# Designing a nanobody against FliS

The target is the bacterial flagellar secretion chaperone FliS.

Target sequence: MAFRKKGLASYGEVSIQAGTAYADSVQLIQMLFDGLIDSLSAAEGQVERNEIEAKGQSLSRATRILLGLQGSLDIEKGGEIAANLADLYDYCTRRLMHANLKNDLEAIQEVKRLISEVREAWAQVPELLQQQQVASVG

Starting nanobody: QVQLVQSGGGLVQAGGSLRLSCAASVRISDLLMIGWYRQAPGKQRELVADIIAGRTENYADSGKGRFTISRDNAKNTVYLQMNRLKPEDTAVYYCHAEDSRNLGEEAWGQGTQVTVSS

Computed backbone of the complex, before any changes:
């Protein structure tokens, strides 16, 4: 798939560069990813335990966090990077709407995997900024 | 702890308008989410509108096109402007927020009655 073939590594580097453009918001974006993963993990367990009402609440929270992530993108300055992230977040939202309607555990797990990859890339932004700071001193 | 203080509400005729206010004890930019839920008699509490990550407006279908959420960052306050009100909008409206620094920590306002007469 072109989506997966743009690839974990390429997408990770692009997300890191976009993240450095959002330095004041980096921690908030990390918290959005953490909250999203927490909601998806809760929904996974709730589907497995057949807790349908709780699962709906967890997926609703996840979808709202995705809207927040999409709203945090700087399309004008982020270029293709921000556009690719926007497409990913939109895809994830549609997959979670499907998962909520069908109690589709695999769809929840797919979104969790995709978001975890982006989260890992964002988690590297403080370290990369620190490495850049050391290099400029040295 | 985030504290939310609501104002506004009351009785209005169908077709009328009301504006709800919710003052937070922290900056709106410090909240992951802030907005309104409502609960009509005999129904479950439902989302009406919120602001996510201090930027993104989200609206439930029931009020889309008639309700507008907005904010005054200087006053740490969000507003829900409700236009073209219908009797089915009658409910207790609750301000709700989640703190971005303590994910999962929620705050609720005290609730305000909105009654729309035919």
């Amino acid at each position: 798939m072109a989506f997966r073939k743009k690839g974990l590594a390429s997408y990770g580097e692009v997300s890191i560069q976009a993240g450095t453009a959002y330095a004041d918001s980096v921690q908030l974006i990390q918290m959005l990813f953490d909250g999203l993963i927490d909601s998806l993990s809760a929904a996974e367990g709730q589907v497995e335990r057949n807790e349908i009402e709780a699962k709906g609440q967890s997926l609703s929270r996840a979808t709202r966090i995705l809207l927040g992530l999409q709203g945090s993108l700087d399309i004008e300055k982020g270029g293709e990077i921000a556009a690719n992230l926007a497409d990913l977040y939109d895809y994830c939202t549609r997959r979670l709407m499907h998962a909520n309607l069908k109690n589709d555990l695999e769809a929840i797990q797919e979104v969790k995997r995709l978001i975890s990859e982006v989260r890992e890339a964002w988690a590297q932004v403080p370290e990369l900024l620190q490495q850049q700071q050391v290099a400029s001193v040295g | 702890q985030v504290q939310l203080v609501q104002s506004g509400g009351g009785l209005v005729q169908a077709g009328g308008s009301l504006r709800l206010s919710c003052a937070a004890s922290v900056r709106i930019s410090d909240l992951l989410m802030i907005g309104w839920y409502r609960q009509a008699p005999g129904k479950q509490r439902e989302l009406v509108a919120d602001i996510i990550a201090g930027r993104t407006e989200n609206y439930a279908d029931s009020g889309k096109g008639r309700f507008t959420i907005s904010r005054d960052n200087a006053k740490n306050t969000v507003y829900l402007q409700m236009n073209r009100l219908k009797p089915e909008d009658t409910a207790v409206y609750y301000c709700h927020a989640e703190d971005s620094r303590n994910l999962g920590e929620e705050a609720w306002g005290q609730g305000t009655q909105v009654t729309v007469s035919s």

All structures here are computed, and every verdict on binding is a prediction from the modeled interface rather than a measurement.

## Opposite FliS Arg64 and Arg61

Round 1 makes the swap Asp50Ser in the nanobody's CDR2 (numbering is sequential along each chain), and the variant ranks lower than the starting design. Asp50 forms a salt bridge with FliS Arg64, which the neutral serine hardly reaches. A new salt bridge between binder Arg55 and FliS Asp24 apparently does not cover the loss. The starting design remains the parent, the best design so far.

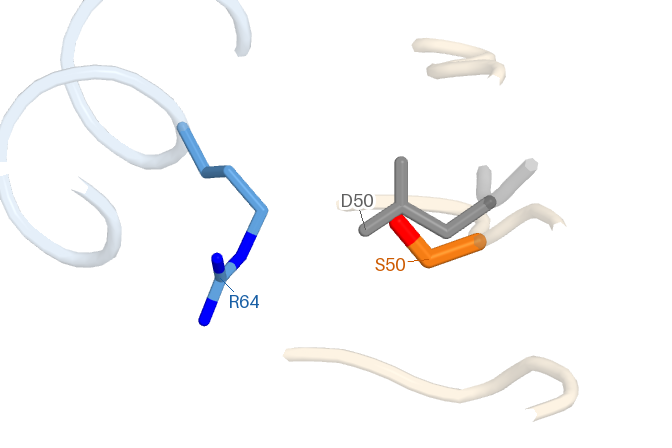
Asp50Ser beside FliS Arg64, with the old side chain in gray, the new one in orange and the target in blue. Only one of the repeated predictions is pictured each time, with dashes for its possible hydrogen bonds; the text counts only contacts that most of the models share.

Round 2 tries Glu98Gly in CDR3, which is predicted to destabilize the complex. Glu98 lies against FliS Arg61 and pairs with its positive charge, while glycine has no side chain and keeps no lasting contact. Binder Met33 picks up a contact with Arg61, but a neutral side chain is probably a poor substitute for the acid.

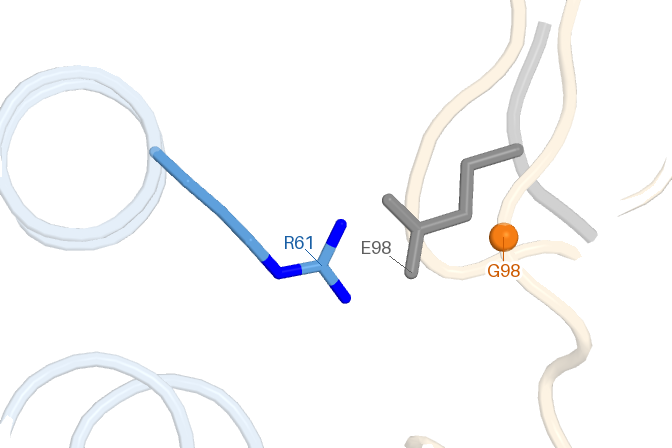
Glu98Gly beside FliS Arg61.

## Around FliS Leu67, Leu32 and Met31

With Thr56Ile in CDR2, the round 3 variant is expected to be a weaker binder than the parent. Threonine rests on FliS Leu67, whereas isoleucine meets Gly68, which binder Ile52 no longer contacts. The larger side chain may be competing with its neighbor for the same stretch of helix. The salt bridge from binder Arg55 to FliS Asp24 appears here too.

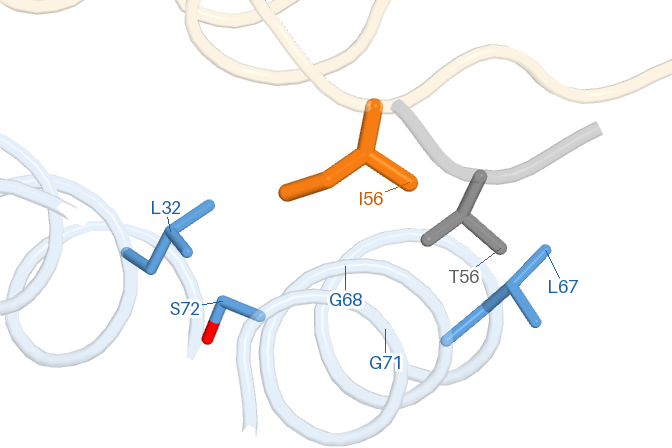
Thr56Ile with FliS Leu32, Leu67, Gly68, Gly71 and Ser72.

Round 4 puts Leu32Ile into the binder's CDR1 and ranks about level with the parent. Both isomers sit against the target's own Leu32, suggesting that this nonpolar contact tolerates a change in branching. Binder Arg27 gains a salt bridge to FliS Asp24 with no evident net benefit, and the swap is not kept.

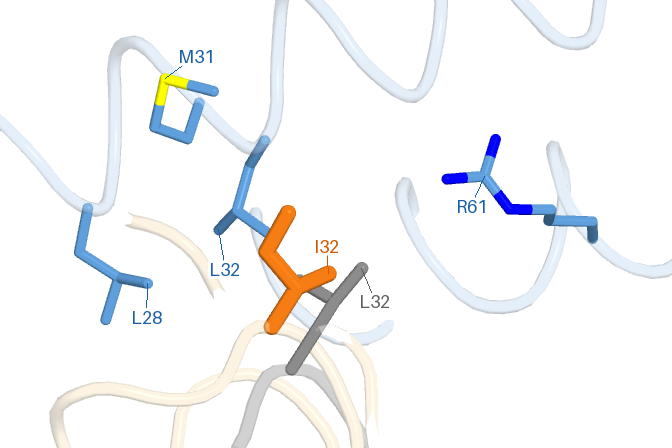
Binder Leu32Ile with FliS Leu28, Met31, Leu32 and Arg61.

In round 5, the CDR2 swap Ile52Arg gives a design predicted to bind far more weakly. Ile52 nestles against FliS Arg64, Leu67 and Gly68. The variant cannot be placed reliably on the target, so its contacts are unknown, but a long, positive side chain would plausibly both crowd this spot and repel Arg64.

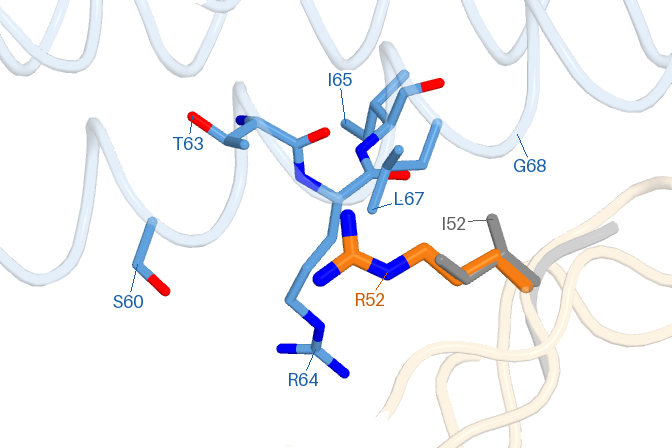
Ile52Arg laid onto the parent's pose, with FliS Ser60, Thr63, Arg64, Ile65, Leu67 and Gly68.

Round 6 combines Glu57Ile in CDR2 with Ser100Gly in CDR3, and the pair ranks higher than the parent. Glu57 has no stable contact with the target, while isoleucine just brushes FliS Leu67. Ser100 lies against FliS Met31, which glycine only grazes. Elsewhere, binder Leu47 in the framework and Asn58 in CDR2 both come to rest on FliS Arg64. The gain may reflect a closer fit around that arginine, though neither swap can be credited alone. Both are carried into the new parent.

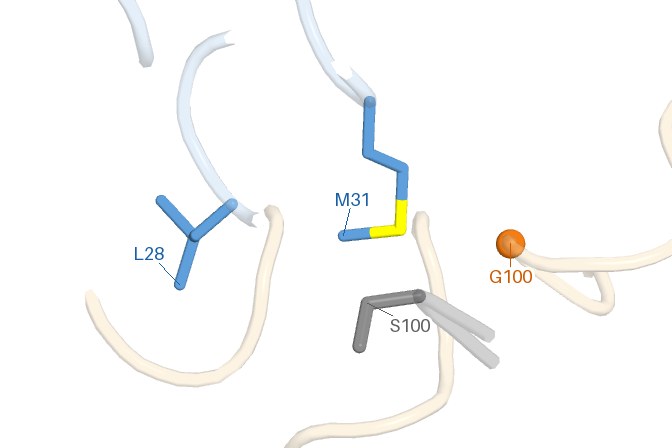
Ser100Gly with FliS Leu28 and Met31.

Round 7 pairs Ser29His in CDR1 with Ile52Met in CDR2, and together they are predicted to destabilize the complex. Ser29 only skims FliS Met31, whereas histidine leans on Leu28. Ile52 in this parent contacts FliS Arg64, and methionine extends that to the target's Leu32 and Ile65. However, binder Met33 loses FliS Arg64 and Ile65, and binder Thr56 loses Leu67. The new contacts seem to displace useful ones, although the effects of the two swaps cannot be separated.

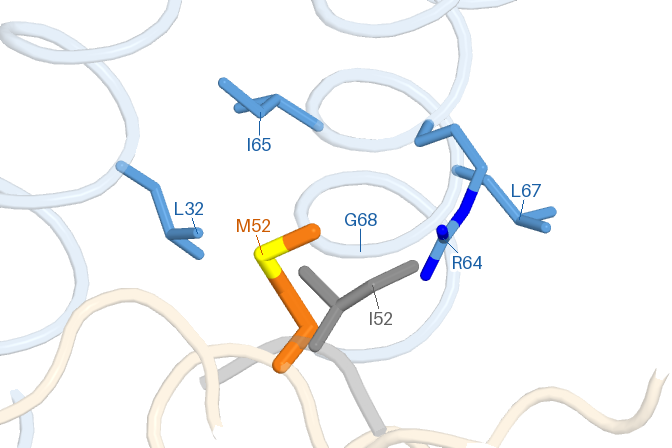
Ile52Met with FliS Leu32, Arg64, Ile65, Leu67 and Gly68.

## CDR2 and CDR3 across the helices

Arg55Val in CDR2 and Glu98Trp in CDR3 make up round 8, which ranks far lower than the parent. Before the swaps, Arg55 only grazes FliS Gly71 and Ser72, while Glu98 holds its salt bridge to Arg61. Afterward there is no trustworthy model of the complex. Losing the acid is a plausible cause, given round 2, but the bulk of tryptophan or the valine may also contribute.

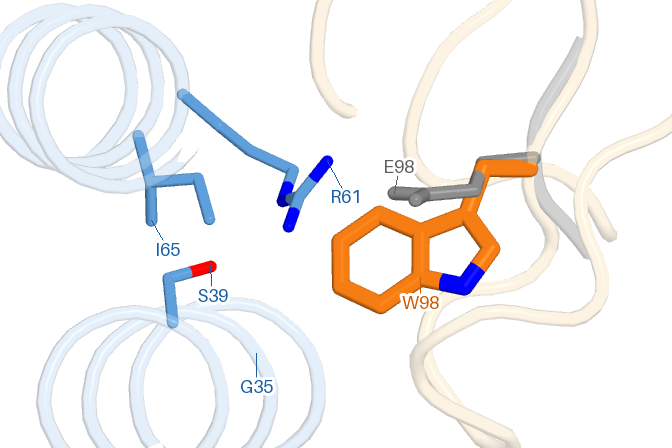
Glu98Trp with FliS Gly35, Ser39, Arg61 and Ile65.

Round 9 joins Asp50Ser to the CDR3 swap Leu103Phe, yielding what is expected to be a weaker binder. Serine again gives up the salt bridge with FliS Arg64. Phenylalanine keeps leucine's contacts with FliS Asp34 and Gly35 and adds Asp38. Since Asp50Ser ranks lower by itself in round 1, it could account for this result, and the value of Leu103Phe alone stays unknown.

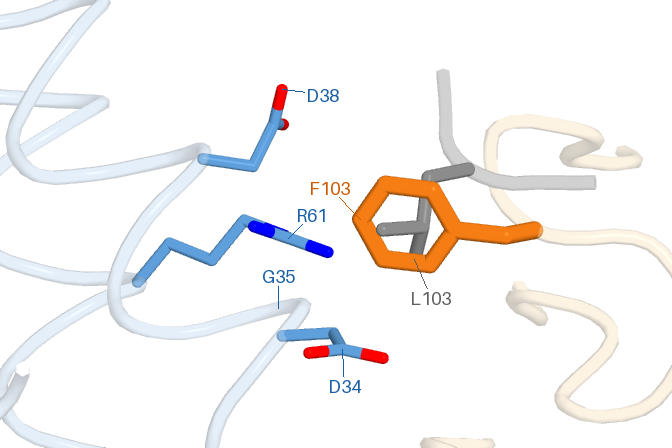
Leu103Phe with FliS Asp34, Gly35, Asp38 and Arg61.

Round 10 tries Asn58Tyr in CDR2, and the design is predicted to bind more tightly. Asparagine touches FliS Arg64 and Leu67, while tyrosine settles on Arg64 alone. An aromatic ring can lie favorably against arginine's flat, charged end or its aliphatic stem, so the gain probably reflects the quality of that contact. Tyr58 joins the parent.

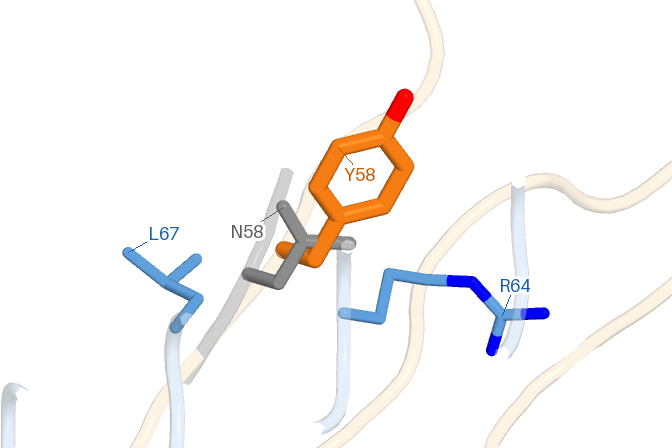
Asn58Tyr with FliS Arg64 and Leu67.

## The CDR1 loop

Ile28Leu, in round 11, leaves predicted binding about unchanged. Neither side chain makes a lasting contact with FliS, which may be why the exchange matters little. Binder Leu32 gains a contact with FliS Ile65, and binder Tyr58 with FliS Leu67, without lifting the rank. The parent keeps Ile28.

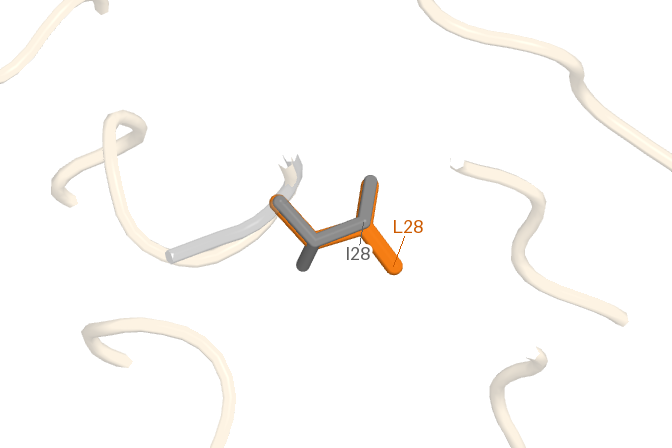
Ile28Leu, with no FliS residue near enough to be drawn.

Round 12 makes the adjacent swaps Leu32Trp and Met33Glu, which are predicted to destabilize the complex greatly. Binder Leu32 touches FliS Met31 and Leu32; tryptophan keeps the latter and trades Met31 for Arg61 and Ile65. Binder Met33 spans FliS Arg61, Arg64 and Ile65, yet glutamate finds no steady partner, despite the positive charges nearby. This suggests that position 33 needs nonpolar packing more than an opposite charge, though the tryptophan may share the blame.

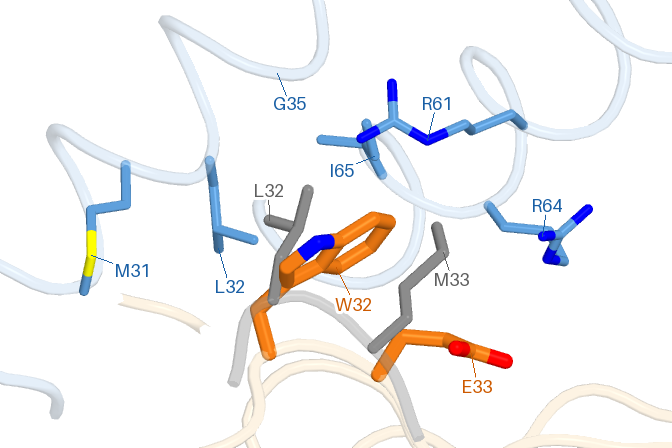
Binder Leu32Trp and Met33Glu with FliS Met31, Leu32, Gly35, Arg61, Arg64 and Ile65.

## FliS Arg64 and the surrounding surface

In round 13, Asp50Tyr ranks far below the parent. The swap removes the salt bridge to FliS Arg64, and no dependable binding pose emerges. Tyrosine suits the same arginine from position 58, but here it sacrifices a charge pair and may also be too large.

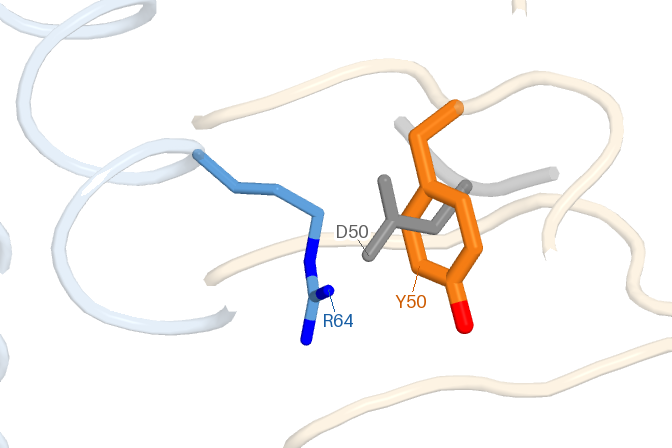
Asp50Tyr beside FliS Arg64.

Round 14 introduces Tyr58Arg, and the result is expected to be a much weaker binder. The new arginine lies against FliS Arg64 and Leu67, but it brings a positive charge close to Arg64 where the parent offers a neutral ring. Repulsion is the likely explanation. Binder Arg55 also exchanges the salt bridge it makes with FliS Asp24 in this parent for a contact with Leu28.

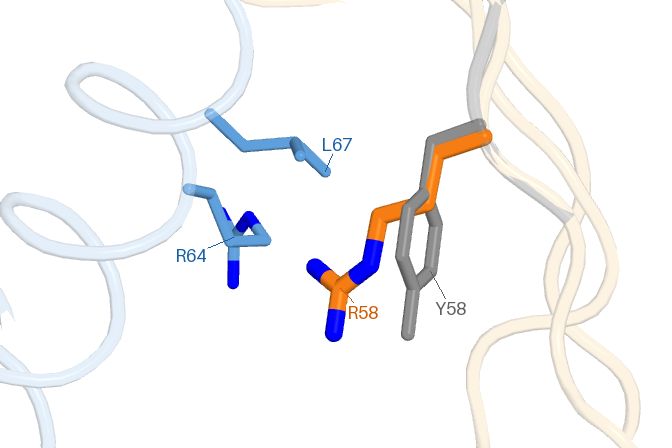
Tyr58Arg with FliS Arg64 and Leu67, the parent laid onto the variant's pose.

Round 15 makes the CDR2 swap Arg55Gly, which is predicted to stabilize the complex. The salt bridge to FliS Asp24 disappears, glycine makes no steady contact, and binder Ala53 loses touch with FliS Leu28. These losses do not explain the gain. Glycine might let the loop adopt an easier backbone conformation, but that is conjecture. The variant becomes the parent.

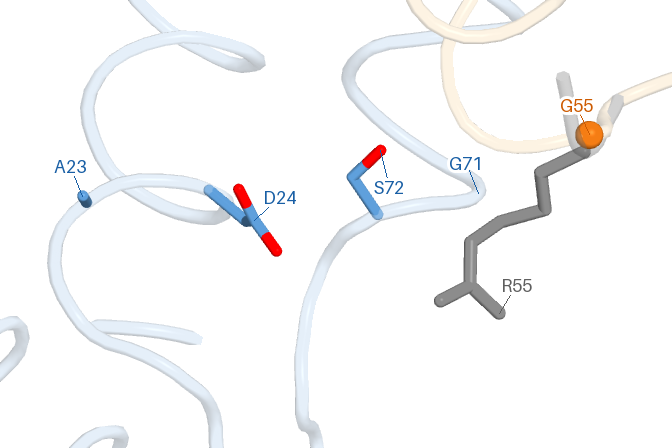
Arg55Gly with FliS Ala23, Asp24, Gly71 and Ser72.

With Leu32Phe in CDR1, round 16 ranks about the same as the parent. Phenylalanine retains the contacts with FliS Met31 and Leu32 and also reaches Gly35 and Ile65. As in round 4, another nonpolar side chain seems to serve equally well, and the wider footprint brings no clear advantage. The binder keeps its leucine.

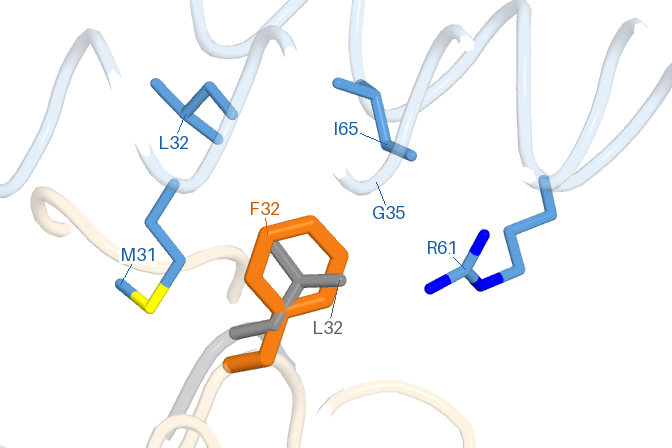
Binder Leu32Phe with FliS Met31, Leu32, Gly35, Arg61 and Ile65.

Round 17 tests Asp50Ala, and the variant is predicted to bind far more weakly. In the parent, Asp50 both presses against FliS Arg64 and pairs with its charge; with alanine, the nanobody's placement becomes uncertain. Alanine is too small to crowd the site, so the missing charge is the simplest explanation that also covers serine and tyrosine.

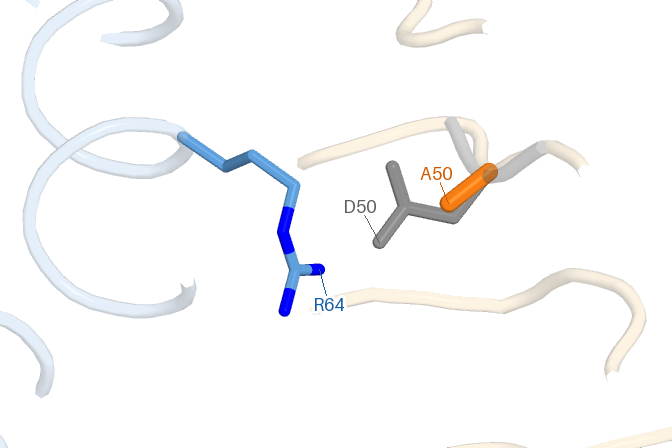
Asp50Ala laid onto the parent's pose, beside FliS Arg64.

## The whole interface

The best design is the one from round 15. It carries Arg55Gly, Glu57Ile, Asn58Tyr and Ser100Gly, ranks far higher than the start, and has a confidently predicted interface.

Final nanobody: QVQLVQSGGGLVQAGGSLRLSCAASVRISDLLMIGWYRQAPGKQRELVADIIAGGTIYYADSGKGRFTISRDNAKNTVYLQMNRLKPEDTAVYYCHAEDGRNLGEEAWGQGTQVTVSS

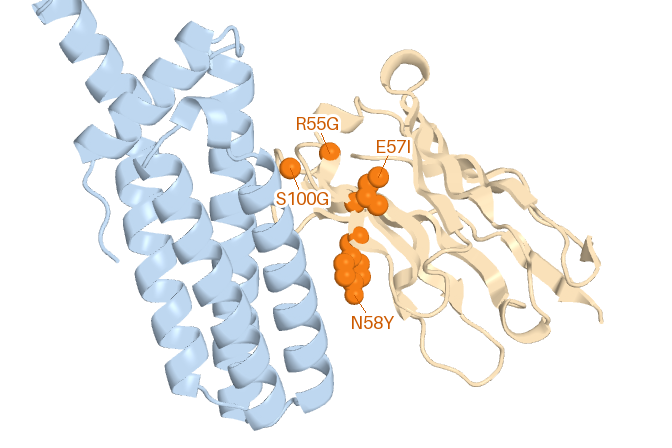
The final complex, with FliS in pale blue, the nanobody in pale orange and the side chains that differ from the start as orange spheres.

The predictions favor a binder organized around FliS Arg64 and Arg61, with an acid for each: Asp50 and Glu98, respectively. Every variant lacking either acid ranks lower. Around these salt bridges they favor nonpolar or aromatic side chains. Binder Met33, Leu47, Ile52 and Tyr58 all lie against FliS Arg64, and tyrosine outranks both asparagine and arginine at position 58.

Farther out, binder position 32 meets FliS Met31 and Leu32 and accepts leucine, isoleucine or phenylalanine about equally. The remaining contacts run from binder Ala53 to FliS Leu32, Thr56 to FliS Leu67 and Gly68, and Leu103 to FliS Asp34 and Gly35, with a hydrogen bond from framework Gln44 to FliS Glu53. The models also prefer glycine to arginine at binder position 55, and favor Ile57 and Gly100 as a pair.

The predictions argue against placing positive charge near FliS Arg64, as with arginine at binder position 52 or 58, and against combining Trp32 with Glu33. They also disfavor variants that gain contacts while neighboring residues lose theirs, as in those carrying Ile56 or Met52. A salt bridge to FliS Asp24 appears dispensable, and a wider footprint alone is no guarantee of tighter predicted binding.